Researcher: The nanobody covers a patch of strands and adjoining loops, part hydrophobic and part acidic, on a DUF4258 domain-containing protein from unclassified Euryarchaeota.

The target is: MLPFDIDEISIDVSKHFRNTWMRKWNWDQFDLREALREAYRVSRLGGMKWEVFVRKHGGKKLVIVYDAQTEEVFVITGAEG

The starting binder is: QVQLQESGGGLVQAGGSLRLSCAASGTIDRIRIMGWYRQAPGKERELVASITSRGRTEYADSVKGRFTISRDNAKNTVYLQMNSLKPEDTAVYYCAVEVLYLSGLGTTEYYWGQGTQVTVSS

The two are predicted to dock like this:
């Protein structure tokens, strides 16, 4: 279960995630939010950093920074599987 | 290292207006919160107004309706528009920012300006 409200959270992405993974996966911002909504595994790496596993045309992993105070998520990078 | 450059303070008659500015520069990933604090002689420093990266604002009760905080995220600059100034607003005003660094596990650092004097005469 996500540590934040997917309908209220602000989502931004690193240049790396946008230019590499979103481009490869052909995702726009709506695709990213939908993928996070469908998260099936979430684990905290420590501090503000989390791993989120989503199923959207295959398994994918997102590494995010979640700032609970500002209600913002920053997607840092991704991976297949 | 982050440096804050404040401007806009001075002497003004009661009922007048001033606009404070504070620009942040240096190594900055994201600025979570920008704000203004003030300290009058013999008093503790108090929050005047703050604004988050998403634009959510908070105001001290004593300034609500008279002061407006805003920020320009592209310029890393926060502004405080102070209207209907009262002698009780006389203080040194400090800019403060909280920076989020996205490296590692996500860490925050606080930075303070040197302060700018605001004096409101009757």
């Amino acid at each position: 279960m996500l540590p934040f409200d997917i309908d209220e959270i602000s989502i931004d992405v690193s240049k790396h995630f946008r230019n590499t993974w979103m481009r490869k996966w052909n995702w726009d911002q709506f695709d990213l939010r939908e993928a996070l909504r469908e998260a099936y595994r979430v684990s905290r790496l420590g501090g503000m950093k989390w791993e989120v596993f989503v199923r959207k045309h295959g398994g994918k992993k997102l590494v995010i920074v979640y700032d609970a105070q500002t209600e913002e998520v920053f997607v840092i990078t991704g991976a297949e599987g | 290292q982050v440096q804050l450059q404040e401007s806009g303070g001075g002497l003004v008659q009661a009922g007048g207006s001033l606009r404070l500015s504070c620009a942040a520069s240096g190594t900055i990933d994201r600025i979570r919160i920008m704000g203004w604090y003030r300290q009058a002689p013999g008093k503790e420093r108090e929050l005047v107004a703050s604004i988050t990266s998403r634009g959510r604002t908070e105001y001290a009760d004593s300034v609500k309706g008279r002061f407006t905080i805003s920020r320009d995220n592209a310029k890393n600059t926060v502004y405080l528009q102070m209207n209907s100034l009262k002698p009780e607003d006389t203080a040194v005003y400090y800019c403060a920012v909280e920076v989020l660094y996205l490296s590692g596990l996500g860490t925050t650092e606080y930075y303070w300006g040197q302060g700018t004097q605001v004096t409101v005469s009757s």

Modeller: Every structure and outcome here comes from computation, with nothing measured. Numbering runs sequentially along each chain, without an antibody scheme. Each step edits the parent sequence, meaning the best binder so far.

Researcher: Would L105V with G106S, in CDR3, change binding?

Modeller: Yes, it is predicted to be much weaker. Binder Leu105 rests on target Gly46 and hydrogen-bonds backbone to backbone with Met48, which binder Gly106 only grazes. The variant has no reliable pose; valine's early branching or the loss of glycine's flexibility might disturb the loop.

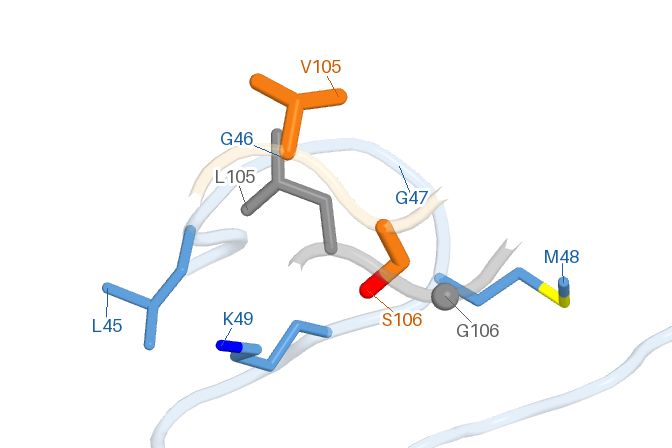
L105V and G106S near target Gly46 and Met48, with old side chains gray, new ones orange and target residues blue. Throughout, dashed lines are the polar contacts of just the one model drawn; the text follows the consensus of the predictions, so the two can differ.

Researcher: Any binding penalty from L102I with L105F?

Modeller: Yes, a predicted penalty. Binder Leu102 lies against the target's hydrophobic Val65, Phe74 and Ile76. Both replacements stay hydrophobic, so shape may matter, but the variant's placement is uncertain.

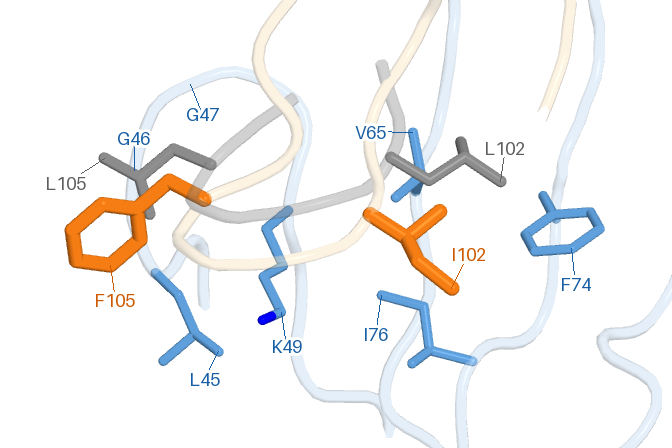
L102I and L105F beside target Gly46, Val65, Phe74 and Ile76.

Researcher: With L100W and L105V, does the binder hold on as well?

Modeller: No, far less well in the prediction. Binder Leu100, in CDR3, sits against target Met48 and Phe74, where tryptophan may be too bulky. Without a dependable pose, valine is equally suspect.

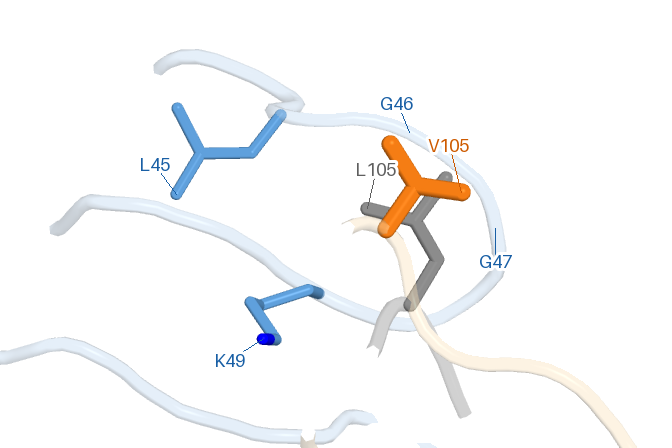
L105V near target Leu45, Gly46 and Lys49.

Researcher: Is the binder worse after R30P, L100V and L102F?

Modeller: Yes, its computed binding is much worse. Binder Arg30, in CDR1, forms a salt bridge with target Asp12 and leans on Phe74. All three edits alter contacts around Phe74, and no clear pose emerges to separate their effects.

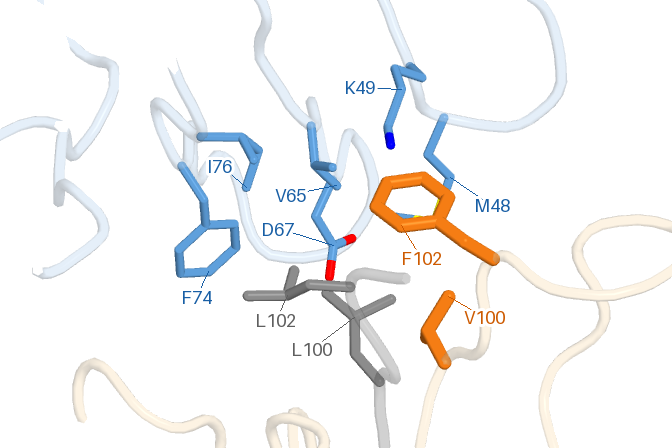
L100V and L102F overlaid on the parent's pose, near target Met48, Val65 and Phe74.

Researcher: Tell me whether R32L with L100W affects binding.

Modeller: It seems to: predicted binding weakens sharply. Binder Arg32, in CDR1, makes a salt bridge to target Asp67 and both hydrogen-bonds to and rests against Gln69. Leucine can form neither polar bond, and tryptophan may again crowd position 100. The pose is unresolved.

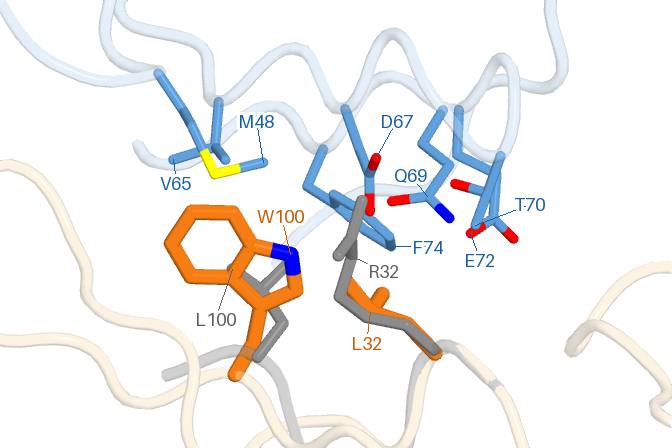
R32L and L100W overlaid on the parent's pose, near target Met48, Asp67, Gln69 and Phe74.

Researcher: Would L102Q, L105S and G106E make a difference?

Modeller: Yes, expected binding is far weaker, with no trustworthy pose. Two packing leucines turn polar and a charge arrives near target Met48, which probably suits this oily surface poorly.

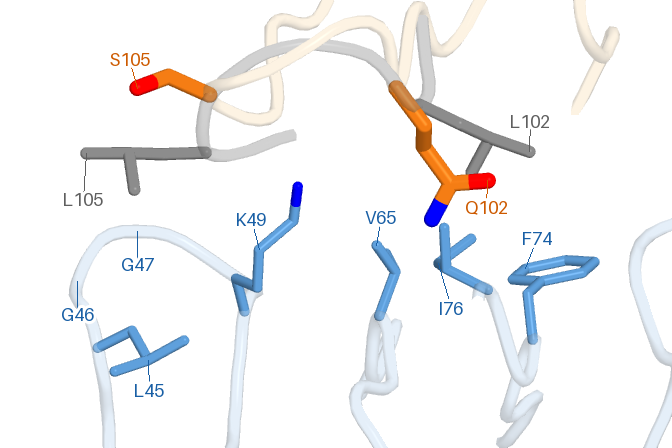
L102Q and L105S overlaid on the parent's pose, near target Gly46, Val65 and Phe74.

Researcher: Is there a cost to S53T, L100P and L105M?

Modeller: Yes, a large predicted cost. Binder Ser53, in CDR2, hydrogen-bonds to target Glu72. Threonine keeps a hydroxyl and methionine stays hydrophobic, while proline could distort CDR3. The variant cannot be placed reliably, so the cause stays open.

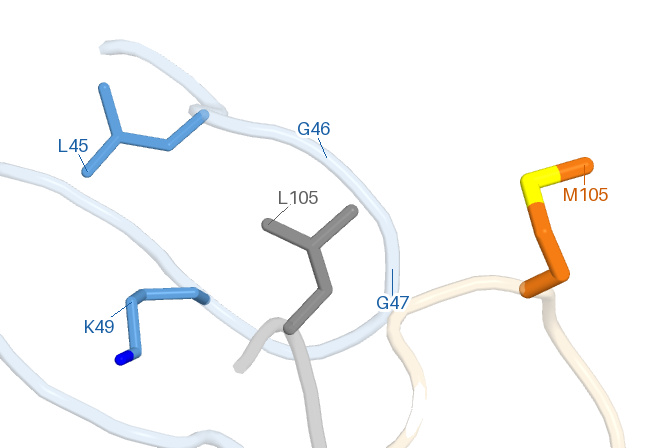
L105M overlaid on the parent's pose, beside target Leu45 and Gly46.

Researcher: Does the R30Y, R56K variant keep its grip?

Modeller: No, it is modelled to hold less well, and its pose is uncertain. Tyrosine cannot reproduce binder Arg30's salt bridge to target Asp12. Lysine keeps the charge that binder Arg56, in CDR2, offers target Glu71, but has a shorter reach.

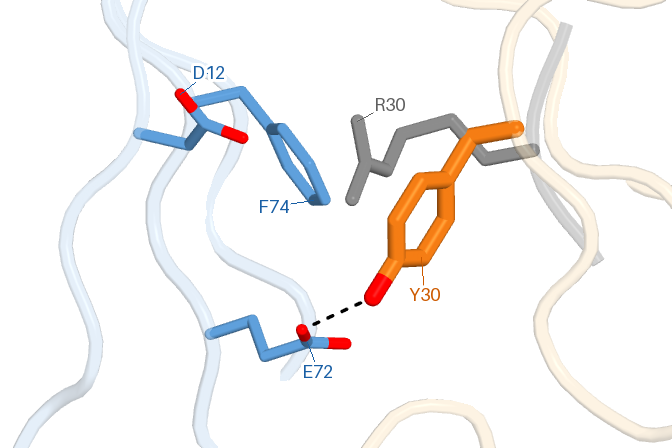
R30Y near target Asp12, Glu72 and Phe74.

Researcher: Do S53D and G106D make it a worse binder?

Modeller: Yes, far worse by prediction, with no settled pose. One aspartate replaces the serine bonded to target Glu72, inviting repulsion; the other puts charge beside hydrophobic Met48. Either could contribute.

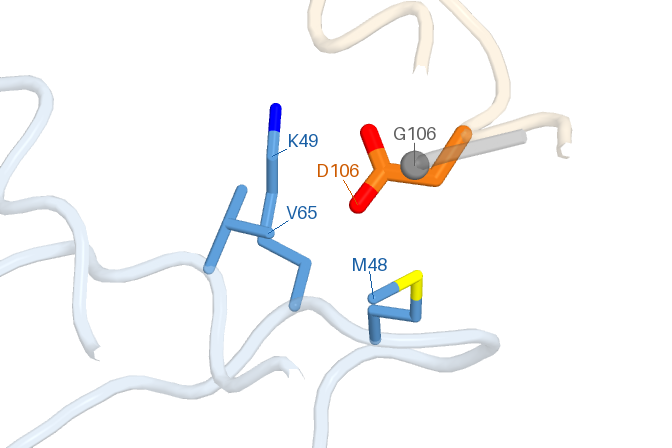
G106D overlaid on the parent's pose, near target Met48, Lys49 and Val65.

Researcher: Tell me whether L102F with T107S, both in CDR3, affects binding.

Modeller: It seems to: predicted binding improves, and this becomes the parent sequence. Binder Phe102 keeps leucine's contacts with target Val65, Phe74 and Ile76 and adds a backbone hydrogen bond to Lys49. Position 107 has no steady contact either way, and binder Arg56 loses its salt bridge to target Glu71. The ring may cover the patch better, though it isn't tested alone and its earlier combination fared badly.

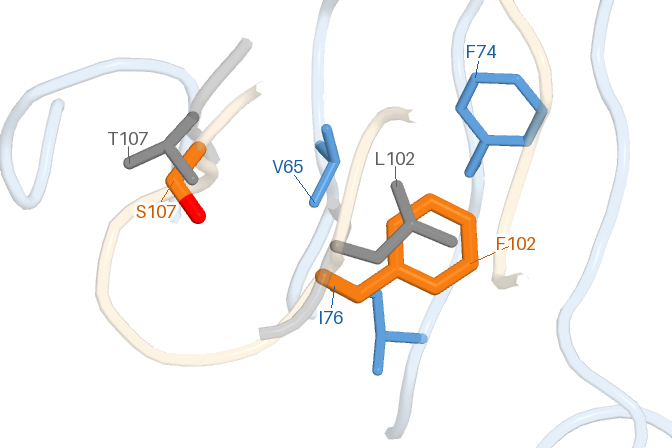
L102F and T107S, with target Val65, Phe74 and Ile76.

Researcher: Would I31V in CDR1 and Y110E in CDR3 alter binding?

Modeller: Yes, it is computed to be stronger, so both join the parent sequence. Neither position touches the target steadily before or after, so contacts don't explain the gain.

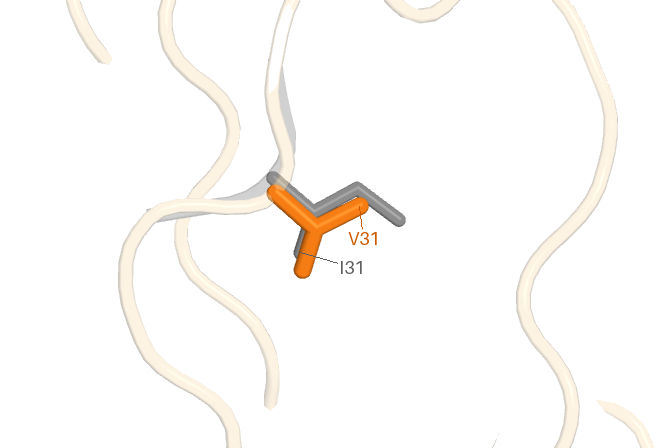
I31V, with no target residue close enough to draw.

Researcher: Any penalty from R54I with L105V?

Modeller: Yes, a heavy predicted penalty. Binder Arg54, in CDR2, hydrogen-bonds to the backbone of target Glu8 and Glu71, forms a salt bridge with Glu71, and rests on Ser10 and Glu72. Isoleucine keeps only the Glu72 contact. Binder Val105 still meets target Gly46 but loses the backbone bond to Met48. Binder Ile33 and Thr52 now touch target Thr70, while binder Arg32 and Leu100 stop packing against target Gln69 and Phe74, respectively. The lost polar bonds plausibly outweigh the new contacts.

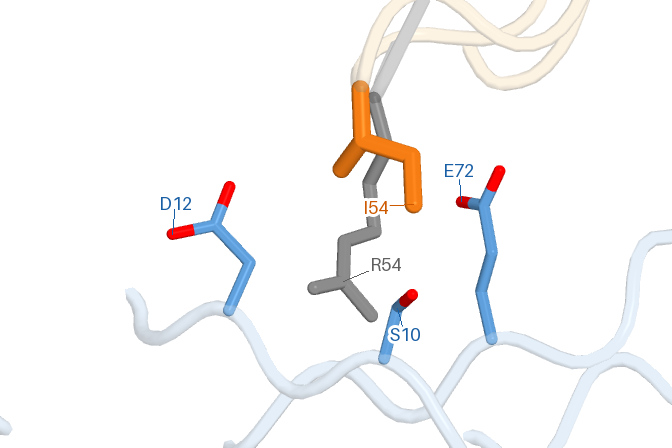
R54I near target Ser10, Asp12 and Glu72, with the old binder overlaid on the new pose.

Researcher: With R56S, L105Y and S107P, does it hold on as well?

Modeller: No, its modelled hold is much weaker. Binder Tyr105 keeps leucine's contacts and adds target Leu45. Position 56 loses faint contacts with target Gln69 and Glu71, and position 107 with Met48. Binder Arg54 also loses its bond to target Glu8, and binder Leu100 slips off target Phe74, suggesting a less snug fit overall.

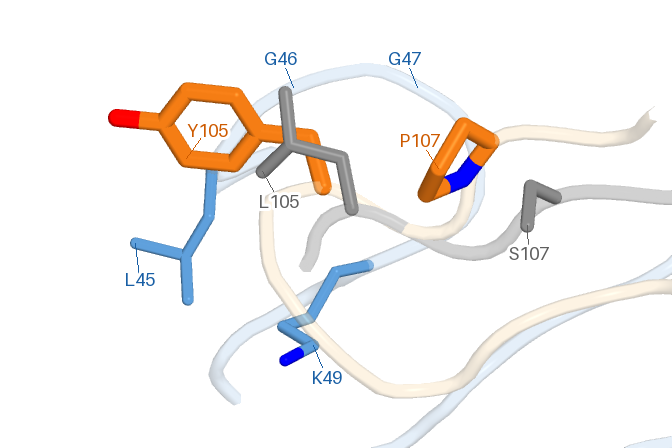
L105Y and S107P, with target Leu45, Gly46 and Lys49.

Researcher: Is it worse after R30S, E98S and S107T?

Modeller: No, it is predicted to bind better, and becomes the parent sequence. Binder Ser30 still touches target Phe74 but gives up arginine's salt bridge, which by now is with Glu72. Binder position 98, in CDR3, remains without steady contact, the restored Thr107 brushes target Met48 as serine does, and binder Arg32 stops packing against target Gln69. These contacts don't account for the improvement, though shedding binder Glu98's charge might help near acidic target residues.

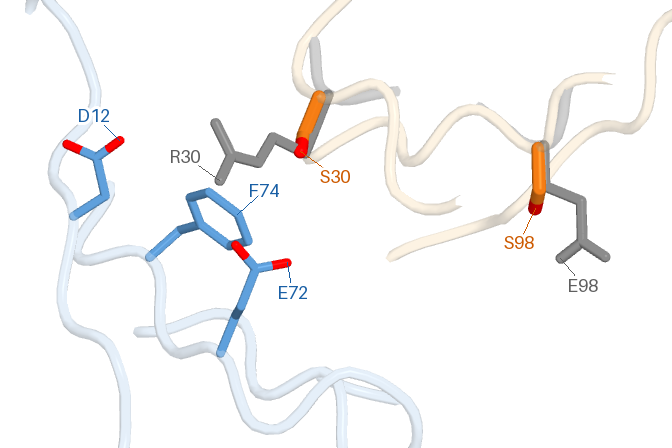
R30S and E98S, with target Asp12, Glu72 and Phe74.

Researcher: Tell me whether R32N with L105I affects binding.

Modeller: It seems to: predicted binding falls steeply, leaving no credible pose. Asparagine lacks the charge for the salt bridge to target Asp67. Isoleucine might disturb binder Leu105's backbone pairing, which now includes both target Met48 and Lys49.

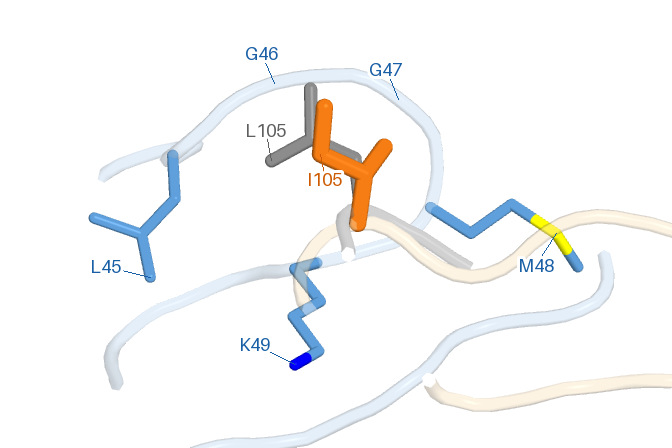
L105I overlaid on the parent's pose, near target Gly46, Met48 and Lys49.

Researcher: Would R32N, R54I and F102W change binding?

Modeller: Yes, it is expected to be far weaker, and the pose is indeterminate. The arginines pairing with target Asp67 and Glu71 both disappear, and tryptophan may overfill the Val65, Phe74 and Ile76 patch.

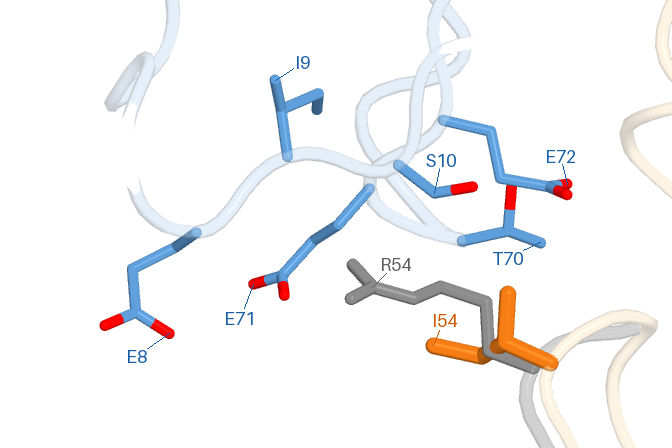
R54I overlaid on the parent's pose, near target Glu8, Ser10, Glu71 and Glu72.

Researcher: Which design comes out best?

Modeller: The one carrying R30S, I31V, E98S, L102F and Y110E. It has a confidently modelled interface and is predicted to bind far better than the start.

Its sequence is: QVQLQESGGGLVQAGGSLRLSCAASGTIDSVRIMGWYRQAPGKERELVASITSRGRTEYADSVKGRFTISRDNAKNTVYLQMNSLKPEDTAVYYCAVSVLYFSGLGTTEEYWGQGTQVTVSS

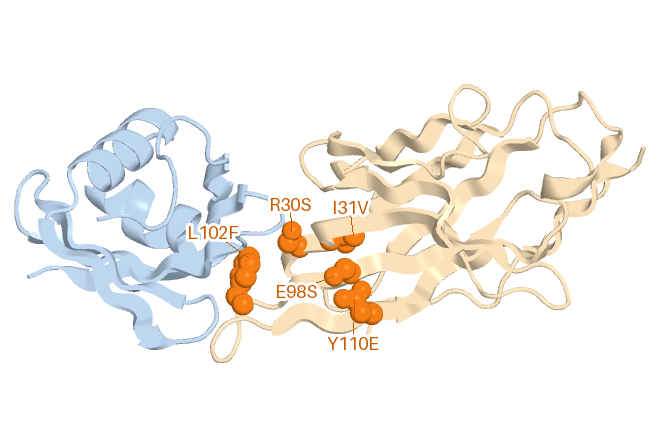
The final complex, with the target pale blue, the binder pale orange and side chains that differ from the start as orange spheres.

Researcher: What does this target want from a binder?

Modeller: The predictions favor hydrophobic CDR3 side chains: Leu100 against target Met48, Val65 and Phe74, and Phe102 across target Val65, Phe74 and Ile76. Binder Gly104 and Leu105 hold the target's Met48 and Lys49 segment through backbone bonds.

On the acidic side, they favor binder Arg32 for target Asp67 and Gln69, binder Arg54 for target Glu71 and the Glu8 backbone, and binder Ser53's hydroxyl for target Glu72. Binder Arg56 bonds to the target's Gln69 backbone, while a small serine suffices at position 30.

They disfavor removing the charge at binder positions 32 or 54, placing acid at 53 or 106, and replacing Leu100 or Leu105. Since every step combines edits, these preferences remain inferences.